# Editing a nanobody against an Erythrobacter TonB C-terminal domain-containing protein

Target sequence: MTRYTYKPLRHLAVPVLALGLSLPMVASPALAGDQEQIEVTSKSEMKRWQDKATRKLNNALRQAPGRHSVVPGNGIVQIAFRMGADGRPEQLEVHSNSADWKAERMAKYAVKRLGNISDVPVGNADGARFVANIIFAADQIQHKELKLALARSERARLAAGEAESETIVLGG

Starting nanobody (numbered sequentially along the chain): QVQLVESGGGLVQPGRSLRLSCAASGYINSKAPYAWYRQAPGKQRELVASINYKQSQTYADSVKGRFTISRDNGKNTVYLQMNSLKPEDTAVYYCNVLFIEYWGQGTQVTVSS

The two are predicted to dock like this:
């Protein structure tokens, strides 16, 4: 079984568990058993895709032009985008930026370097909305604070409704 | 530094309206997102509404259809129009720039017969 079919019950079961608390205890017991292999496999595929995409973003940020000469300010840049006809990110828009213009420039650079994203495990990638959350922090204390702030915002976004829950998020 | 000052709270009867304002001073990125939170006695602070610089809005379920967040980017000012107020809306209301830890004193809203 290879599809995201949860279709018979796609809005099911897990919305409560997936919400706001999907932190470290996501070590999902469903993956321990074969009986729910189909639905857990689809969620596991998305998680692996998101982790891969987040690694690509981090690698691109490390290679961003000018990163050594101008230090970005602390904050989070959220870049919204779509998948283009060639499978690469397009229609990049700044959804929000609490850092500065340097952070925004680096964030756009990193999203453009995601490469082909057509392997995202969803049924309609052409219609999907993506948001990259890119944290800029001067030290580990600030980074932890920004990660917690992002987690609060994500819980509120997911609670706000079905349309927001269909956005594919990456980074963090 | 950045300061956020809330105003417009007060005591009102159920069913009435209030409009809260939040004035920001100091430098804030023009694309920074804003939010209103509230905290009732003995409860944790909760998100009420948020808005980005392109006017994309999010609302808590408990206030959808009754509250409206808006922003004037030119004045660094954010508003919360609160209609059809209920006693459970009683709280101190705070505005905040999302992802930044600046909190003001808040403005008290009390809805009581």
């Amino acid at each position: 079984m290879t599809r995201y079919t949860y279709k018979p019950l796609r809005h099911l079961a897990v919305p409560v568990l997936a919400l706001g608390l999907s932190l470290p205890m996501v070590a999902s017991p469903a993956l321990a058993g074969d009986q729910e292999q189909i639905e857990v496999t689809s969620k596991s595929e998305m998680k692996r895709w998101q982790d891969k995409a987040t690694r690509k973003l981090n690698n691109a940020l490390r290679q961003a032009p000018g990163r050594h000469s101008v230090v970005p300010g602390n904050g989070i840049v959220q870049i919204a985008f779509r998948m283009g006809a060639d499978g690469r990110p397009e229609q990049l828009e700044v959804h929000s930026n609490s850092a500065d213009w340097k952070a925004e420039r680096m964030a756009k650079y990193a999203v453009k370097r995601l490469g082909n994203i057509s392997d995202v495990p969803v049924g309609n990638a052409d219609g999907a909305r993506f948001v990259a959350n890119i944290i800029f922090a001067a030290d580990q204390i600030q980074h932890k604070e920004l990660k917690l702030a992002l987690a609060r915002s994500e819980r509120a976004r997911l609670a706000a409704g079905e349309a927001e829950s269909e956005t594919i998020v990456l980074g963090g | 530094q950045v300061q956020l000052v809330e105003s417009g709270g007060g005591l009102v009867q159920p069913g009435r309206s209030l409009r809260l304002s939040c004035a920001a001073s100091g430098y804030i990125n023009s694309k920074a997102p804003y939010a209103w939170y509230r905290q009732a006695p003995g409860k944790q602070r909760e998100l009420v509404a948020s808005i980005n610089y392109k006017q994309s809005q999010t609302y808590a379920d408990s206030v959808k259809g009754r509250f409206t967040i808006s922003r004037d980017n030119g004045k660094n000012t954010v508003y919360l129009q609160m209609n059809s107020l209920k006693p459970e809306d009683t709280a101190v209301y705070y505005c905040n720039v999302l992802f930044i830890e600046y909190w003001g004193q808040g403005t008290q809203v009390t809805v009581s017969s």

All structures and effects on binding below were computational predictions, and none was measured.

## Variant 1: Asn29 to Ser, Phe99 to Tyr

The predicted outcome of Asn29 to Ser with Phe99 to Tyr was a large loss of binding, and the starting design remained the incumbent.

In CDR1, Asn29 had rested against target Asn97 and hydrogen-bonded to the backbone of target Ala99. In CDR3, Phe99 had nestled among target Ile76, Gln78, Ser98, Ala149, Leu150 and Ser153, where strands and a helix met. Serine may have been too short for the hydrogen bond, or tyrosine's hydroxyl may have crowded that partly greasy pocket. The variant had no reliable placement on the target, so its contacts could not be read.

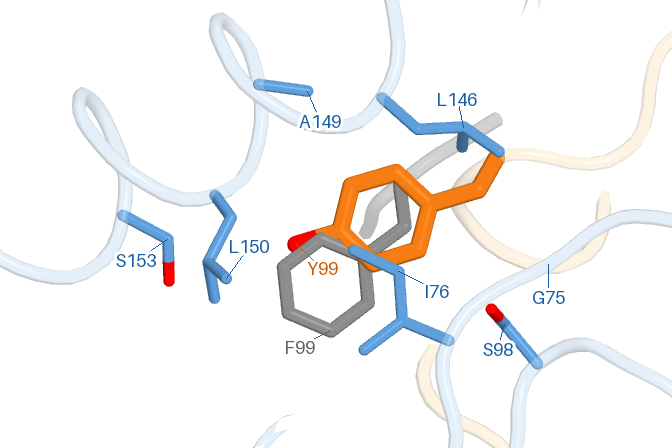
Phe99 to Tyr near target Ile76, Ser98, Leu150 and Ser153, with the old side chain gray, the new one orange and target residues blue. In every panel, a dashed line is a polar contact in that particular model; only those that persist from model to model count as bonds in the text.

## Variant 2: Lys31 to Leu, Asn52 to Gln

Lys31 to Leu with Asn52 to Gln was expected to lower affinity sharply, leaving the incumbent in place.

Lys31 in CDR1 had touched target Val94, paired its backbone with target Asn97 and formed a salt bridge with target Glu104. Asn52 in CDR2 had hydrogen-bonded to the backbone and side chain of target His95. Leucine could not supply the charge, and glutamine's extra carbon may have misplaced the amide. No dependable complex emerged, and either edit could have been responsible.

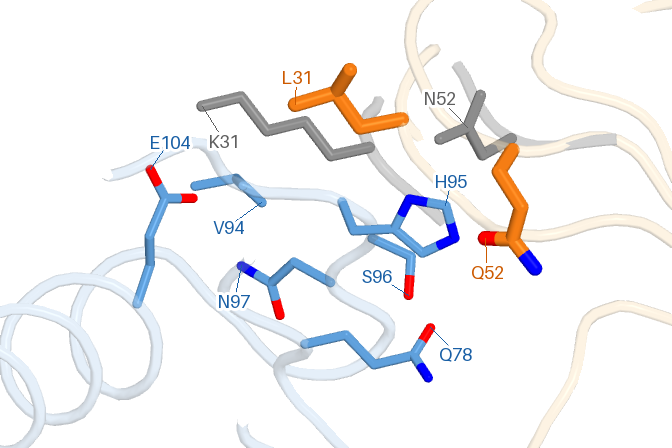
Lys31 to Leu and Asn52 to Gln, overlaid on the earlier pose near target Val94, His95, Asn97 and Glu104.

## Variant 3: Asn29 to Val, Phe99 to Ala

For Asn29 to Val with Phe99 to Ala, the computed change in binding was a steep decrease, and neither edit was kept.

Valine had no polar group to offer the backbone of target Ala99. Alanine removed the ring that had lain between target Ile76 and Leu150, probably leaving a cavity. Both were plausible costs, but the binding geometry was too uncertain to confirm either.

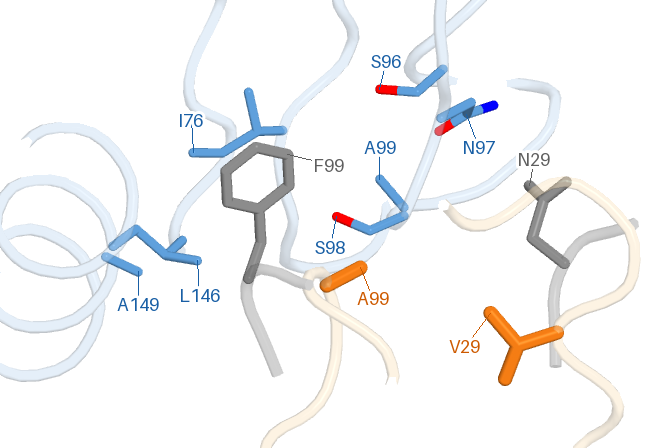
Phe99 to Ala and Asn29 to Val, overlaid on the earlier pose near target Ile76, Asn97, Ala99 and Ala149.

## Variant 4: Ala32 to Gln, Tyr53 to Met

With Ala32 to Gln and Tyr53 to Met made, the nanobody was predicted to bind far worse, so the incumbent stood.

Ala32 in CDR1 had made a backbone-to-backbone hydrogen bond with target Asn97, an approach that may have left little room for glutamine. Tyr53 in CDR2 had lain against target Val94 and His95 and hydrogen-bonded to the Val94 backbone. Methionine was hydrophobic but lacked the flat, rigid ring. The variant found no convincing binding mode.

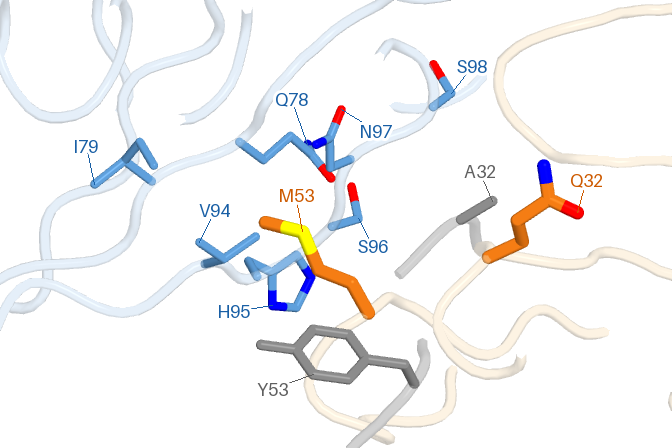
Tyr53 to Met and Ala32 to Gln, overlaid on the earlier pose near target Val94, His95, Ser96 and Asn97.

## Variant 5: Tyr53 to Val, Phe99 to Pro

Under Tyr53 to Val and Phe99 to Pro, predicted affinity went down sharply, and both edits were dropped.

Two aromatic side chains disappeared together. Valine probably covered less of target Val94 and His95, while proline could hardly fill the space beside target Ile76 and Leu150 and may have bent CDR3. Without a trustworthy complex, these remained inferences.

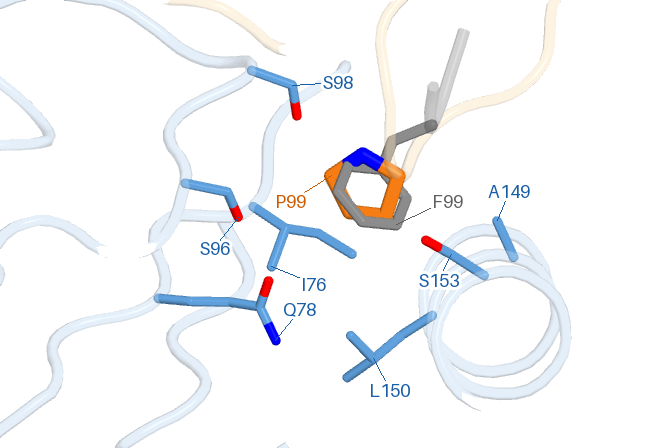
Phe99 to Pro near target Ile76, Gln78, Leu150 and Ser153.

## Variant 6: Asn52 to Thr

Against the incumbent, Asn52 to Thr was predicted to leave the nanobody a much poorer binder, and it was discarded.

This edit alone was enough to make the docking unreliable. Threonine, shorter and branched near the backbone, may have missed asparagine's hydrogen bonds to target His95 or disturbed the shape of CDR2. The result also made Gln52 a credible suspect in variant 2.

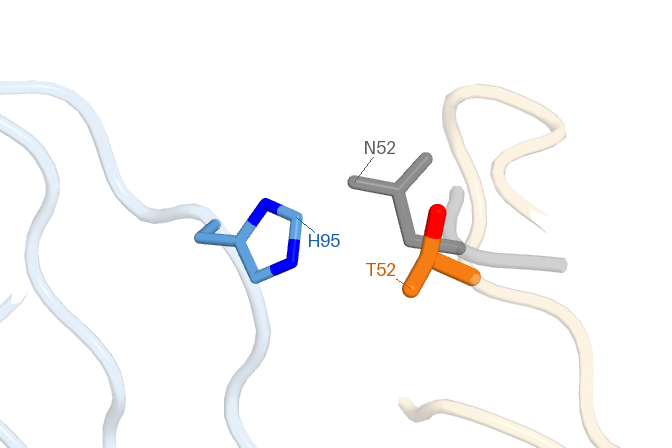
Asn52 to Thr beside target His95.

## Variant 7: Asn29 to Lys, Lys54 to His

The modelled outcome of Asn29 to Lys with Lys54 to His was a large loss of binding, so the starting design carried on.

Lys54 in CDR2 had formed a salt bridge with target Glu93, which a shorter, mostly neutral histidine was unlikely to maintain. At binder position 29, a long, charged side chain replaced the compact amide beside target Asn97 and Ala99. No well-defined complex showed which mattered more.

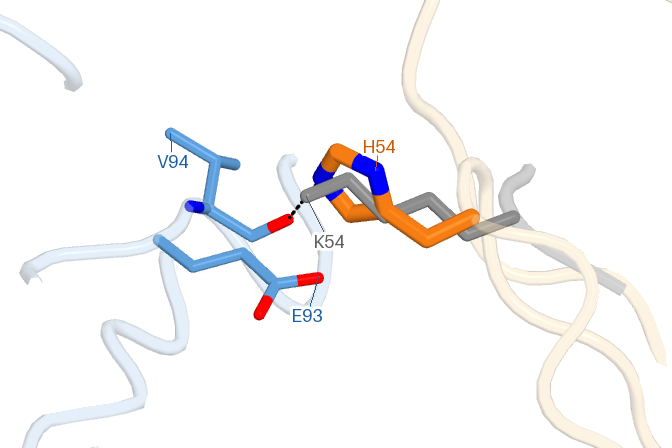
Lys54 to His near target Glu93 and Val94.

## Variant 8: Tyr59 to Phe, Phe99 to Arg

Tyr59 to Phe with Phe99 to Arg was expected to lower affinity greatly, and neither was carried forward.

Tyr59 in CDR2 had only grazed target Ala160, so losing its hydroxyl looked mild. Arginine at binder position 99 brought a charge to a pocket with no acidic residue among the old ring's contacts. That made it the likelier cause, although the edits were not separated and the variant's position on the target was unresolved.

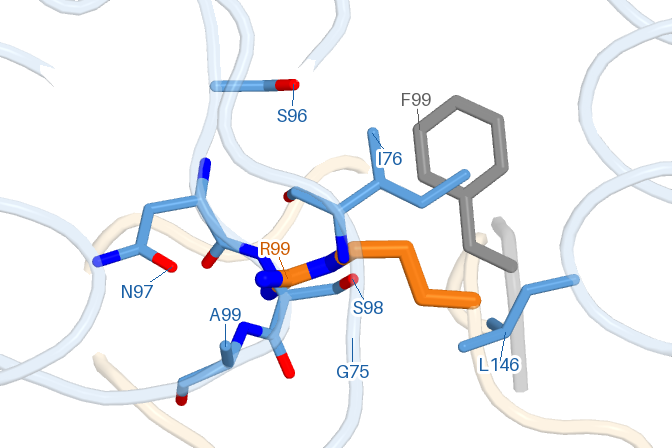
Phe99 to Arg, overlaid on the earlier pose near target Gly75, Ile76, Ser98 and Leu146.

## Variant 9: Leu98 to Glu

For Leu98 to Glu, the computed change in binding was an increase, and this variant became the incumbent.

Leu98 in CDR3 had only brushed target Ser98. Glutamate kept that light touch and added another with Ser153 on the target helix. A carboxylate may have suited these polar neighbours better than leucine did, though such faint contacts did not fully explain the gain.

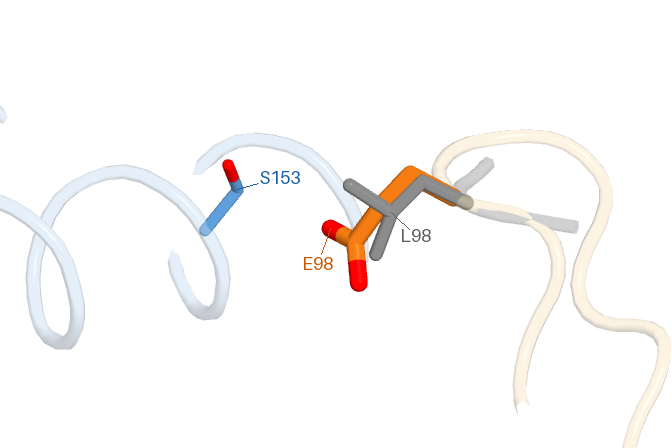
Leu98 to Glu beside target Ser153.

## Variant 10: Lys54 to Arg

With Lys54 to Arg made, the nanobody was predicted to bind worse, and the incumbent kept its lysine.

Arginine preserved the salt bridge with target Glu93 and also packed against that residue, so the contacts did not account for the decline. Keeping the charge and adding contact did not guarantee a better prediction.

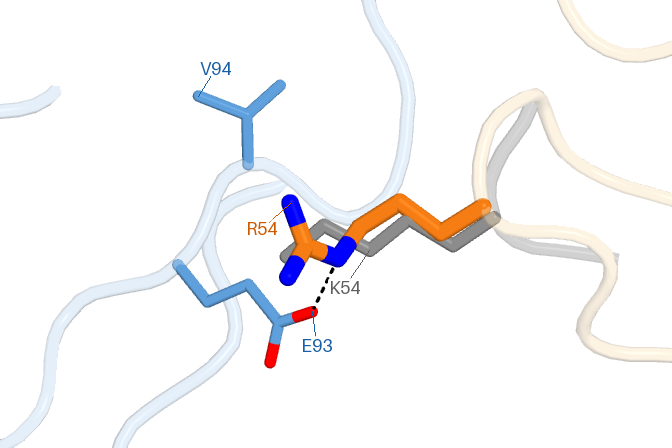
Lys54 to Arg near target Glu93 and Val94.

## Variant 11: Tyr53 to Asn, Lys54 to Arg

Under Tyr53 to Asn and Lys54 to Arg, modelled affinity fell steeply, and the incumbent was retained.

In the incumbent, Tyr53 had packed against target Val94 and hydrogen-bonded to its backbone, while Lys54 paired with target Glu93. Arg54 alone had cost less and still given a defined complex, whereas this pair gave none. That pointed to added harm from Asn53, probably because a small polar amide was a poor partner for target Val94.

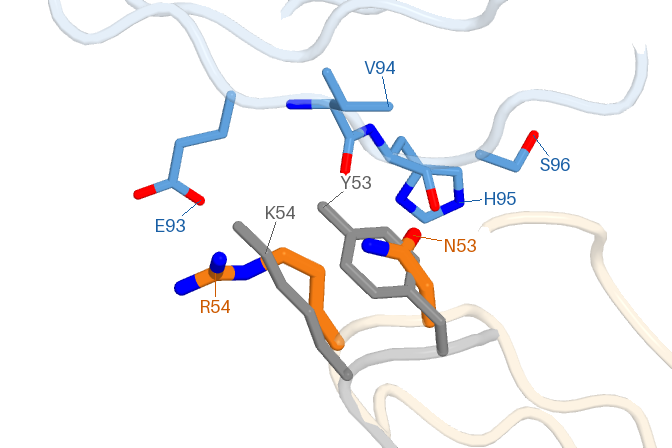
Tyr53 to Asn and Lys54 to Arg near target Glu93, Val94, His95 and Ser96.

## Variant 12: Pro33 to Ile, Tyr53 to Phe

Against the incumbent, Pro33 to Ile with Tyr53 to Phe was predicted to make a better binder, and both edits were carried forward.

Ile33 in CDR1 lay against target Ser96, as proline had. Phe53 gave up the hydrogen bond to target Val94 but kept the packing, suggesting that the ring mattered more than the hydroxyl.

Elsewhere, binder Asn52 gained packing against target His95, framework Ala60 settled against target Ala160, and framework Asp61 formed a backbone-to-backbone hydrogen bond with that same alanine. Binder Ala32 lost its contact with target Ser98, and Lys54 lost its salt bridge. The nanobody may have shifted into a better overall fit, but neither edit could be credited alone.

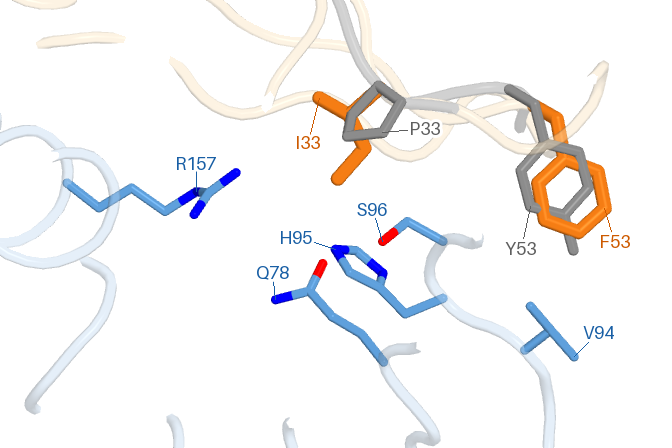
Tyr53 to Phe and Pro33 to Ile near target Gln78, Val94, His95 and Ser96.

## Variant 13: Ile33 to Val, Phe99 to Ile

The predicted outcome of Ile33 to Val with Phe99 to Ile was a large loss of binding, and the incumbent stayed.

Valine trimmed a carbon from the side chain facing target Ser96. Isoleucine replaced the ring lying against target Ile76, Gln78, Leu150 and Ser153. No credible complex formed, hinting that this pocket needed shape as well as hydrophobicity, although Val33 may have contributed.

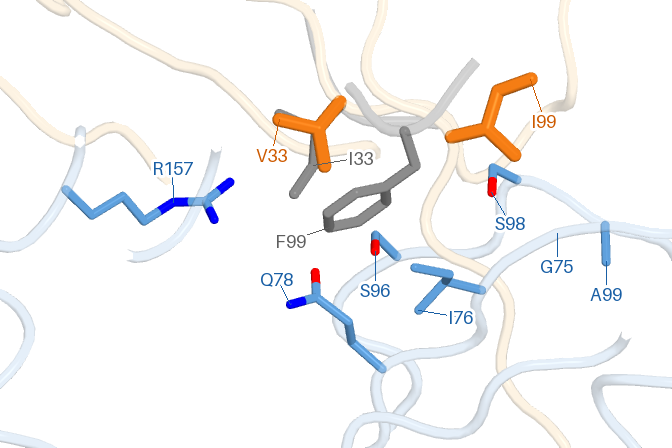
Phe99 to Ile and Ile33 to Val, overlaid on the earlier pose near target Ile76, Gln78, Ser96 and Ser98.

## Variant 14: Tyr34 to Leu, Ile100 to Leu

Tyr34 to Leu with Ile100 to Leu was expected to raise affinity, and the pair entered the incumbent.

Position 34 in CDR1 made no consistent target contact before or after, so any effect there was probably indirect. In CDR3, Leu100 packed against target Ser98, which isoleucine had only skimmed, perhaps because leucine branches farther from the backbone. The edits were not tested separately.

Binder Lys54 regained its salt bridge with target Glu93, while Asn52 lost its packing and hydrogen bonds with target His95. Those bonds were apparently dispensable here, so variant 6 may have reflected loop shape as much as lost bonding.

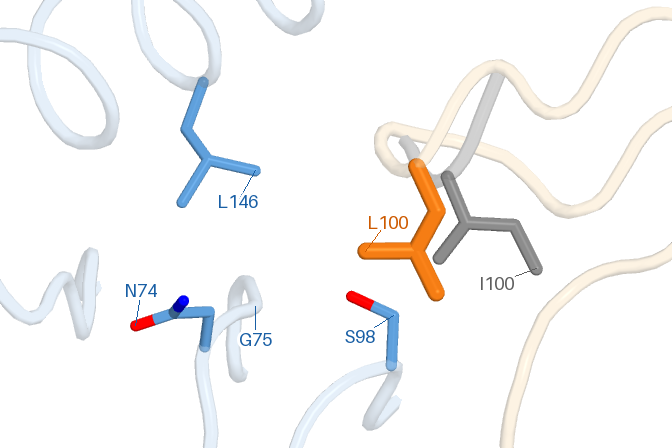
Ile100 to Leu near target Asn74, Gly75, Ser98 and Leu146.

## Variant 15: Ala32 to Ser, Glu98 to Met

For Ala32 to Ser with Glu98 to Met, the computed change in binding was a large decrease, and neither edit was kept.

Ser32 preserved the backbone pairing with target Asn97. Glu98 had by now formed a hydrogen bond with target Ser153, whereas methionine only brushed target Ser98 and Ser153. Binder Phe99 gained contact with target Ala149, but the framework lost the contacts of Leu47 with target Arg157 and of Ala60 and Asp61 with target Ala160. Losing glutamate may have loosened the hold on the helix, consistent with variant 9, though Ser32 could not be excluded.

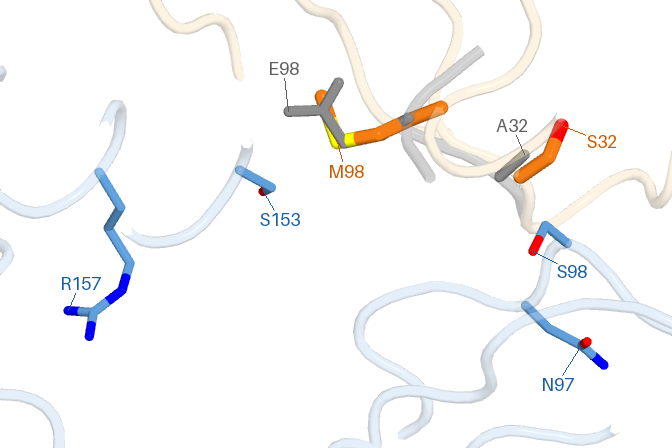
Ala32 to Ser and Glu98 to Met near target Asn97, Ser98, Ser153 and Arg157.

## The final design and what the target favored

Variant 14 was the overall best, with a confidently modelled interface and far better predicted binding than the start. It carried Pro33 to Ile, Tyr34 to Leu, Tyr53 to Phe, Leu98 to Glu and Ile100 to Leu.

Final sequence: QVQLVESGGGLVQPGRSLRLSCAASGYINSKAILAWYRQAPGKQRELVASINFKQSQTYADSVKGRFTISRDNGKNTVYLQMNSLKPEDTAVYYCNVEFLEYWGQGTQVTVSS

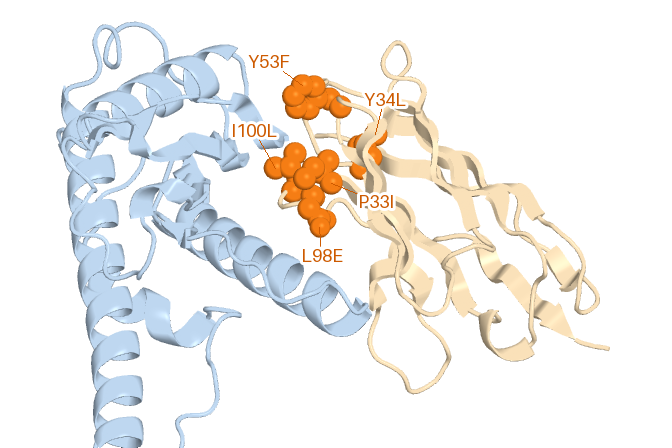
The whole final complex, with the target pale blue, the binder pale orange and side chains that differ from the start as orange spheres.

Along the target's strand and adjoining loop, the predictions favored a compact amide at binder position 29 for target Ala99, backbone pairing of binder Lys31 and Ala32 with target Asn97, and binder Ile33 and Leu100 against target Ser96 and Ser98. They also favored an aromatic ring at binder position 53 on target Val94, and lysines at 31 and 54 for target Glu104 and Glu93.

Toward the helix, they favored binder Phe99 between target Ile76 and Leu150, flanked by binder Glu98 and Glu101 for target Ser153 and Arg152. Framework Leu47, Ala60 and Asp61 held the helix end around target Ala160.

The clearest binder edits to avoid were Asn52 to Thr and Lys54 to Arg, each predicted to weaken binding on its own. Every variant that replaced Asn29 or Phe99, removed the ring at 53 or enlarged Ala32 also fared much worse, although each carried a second edit.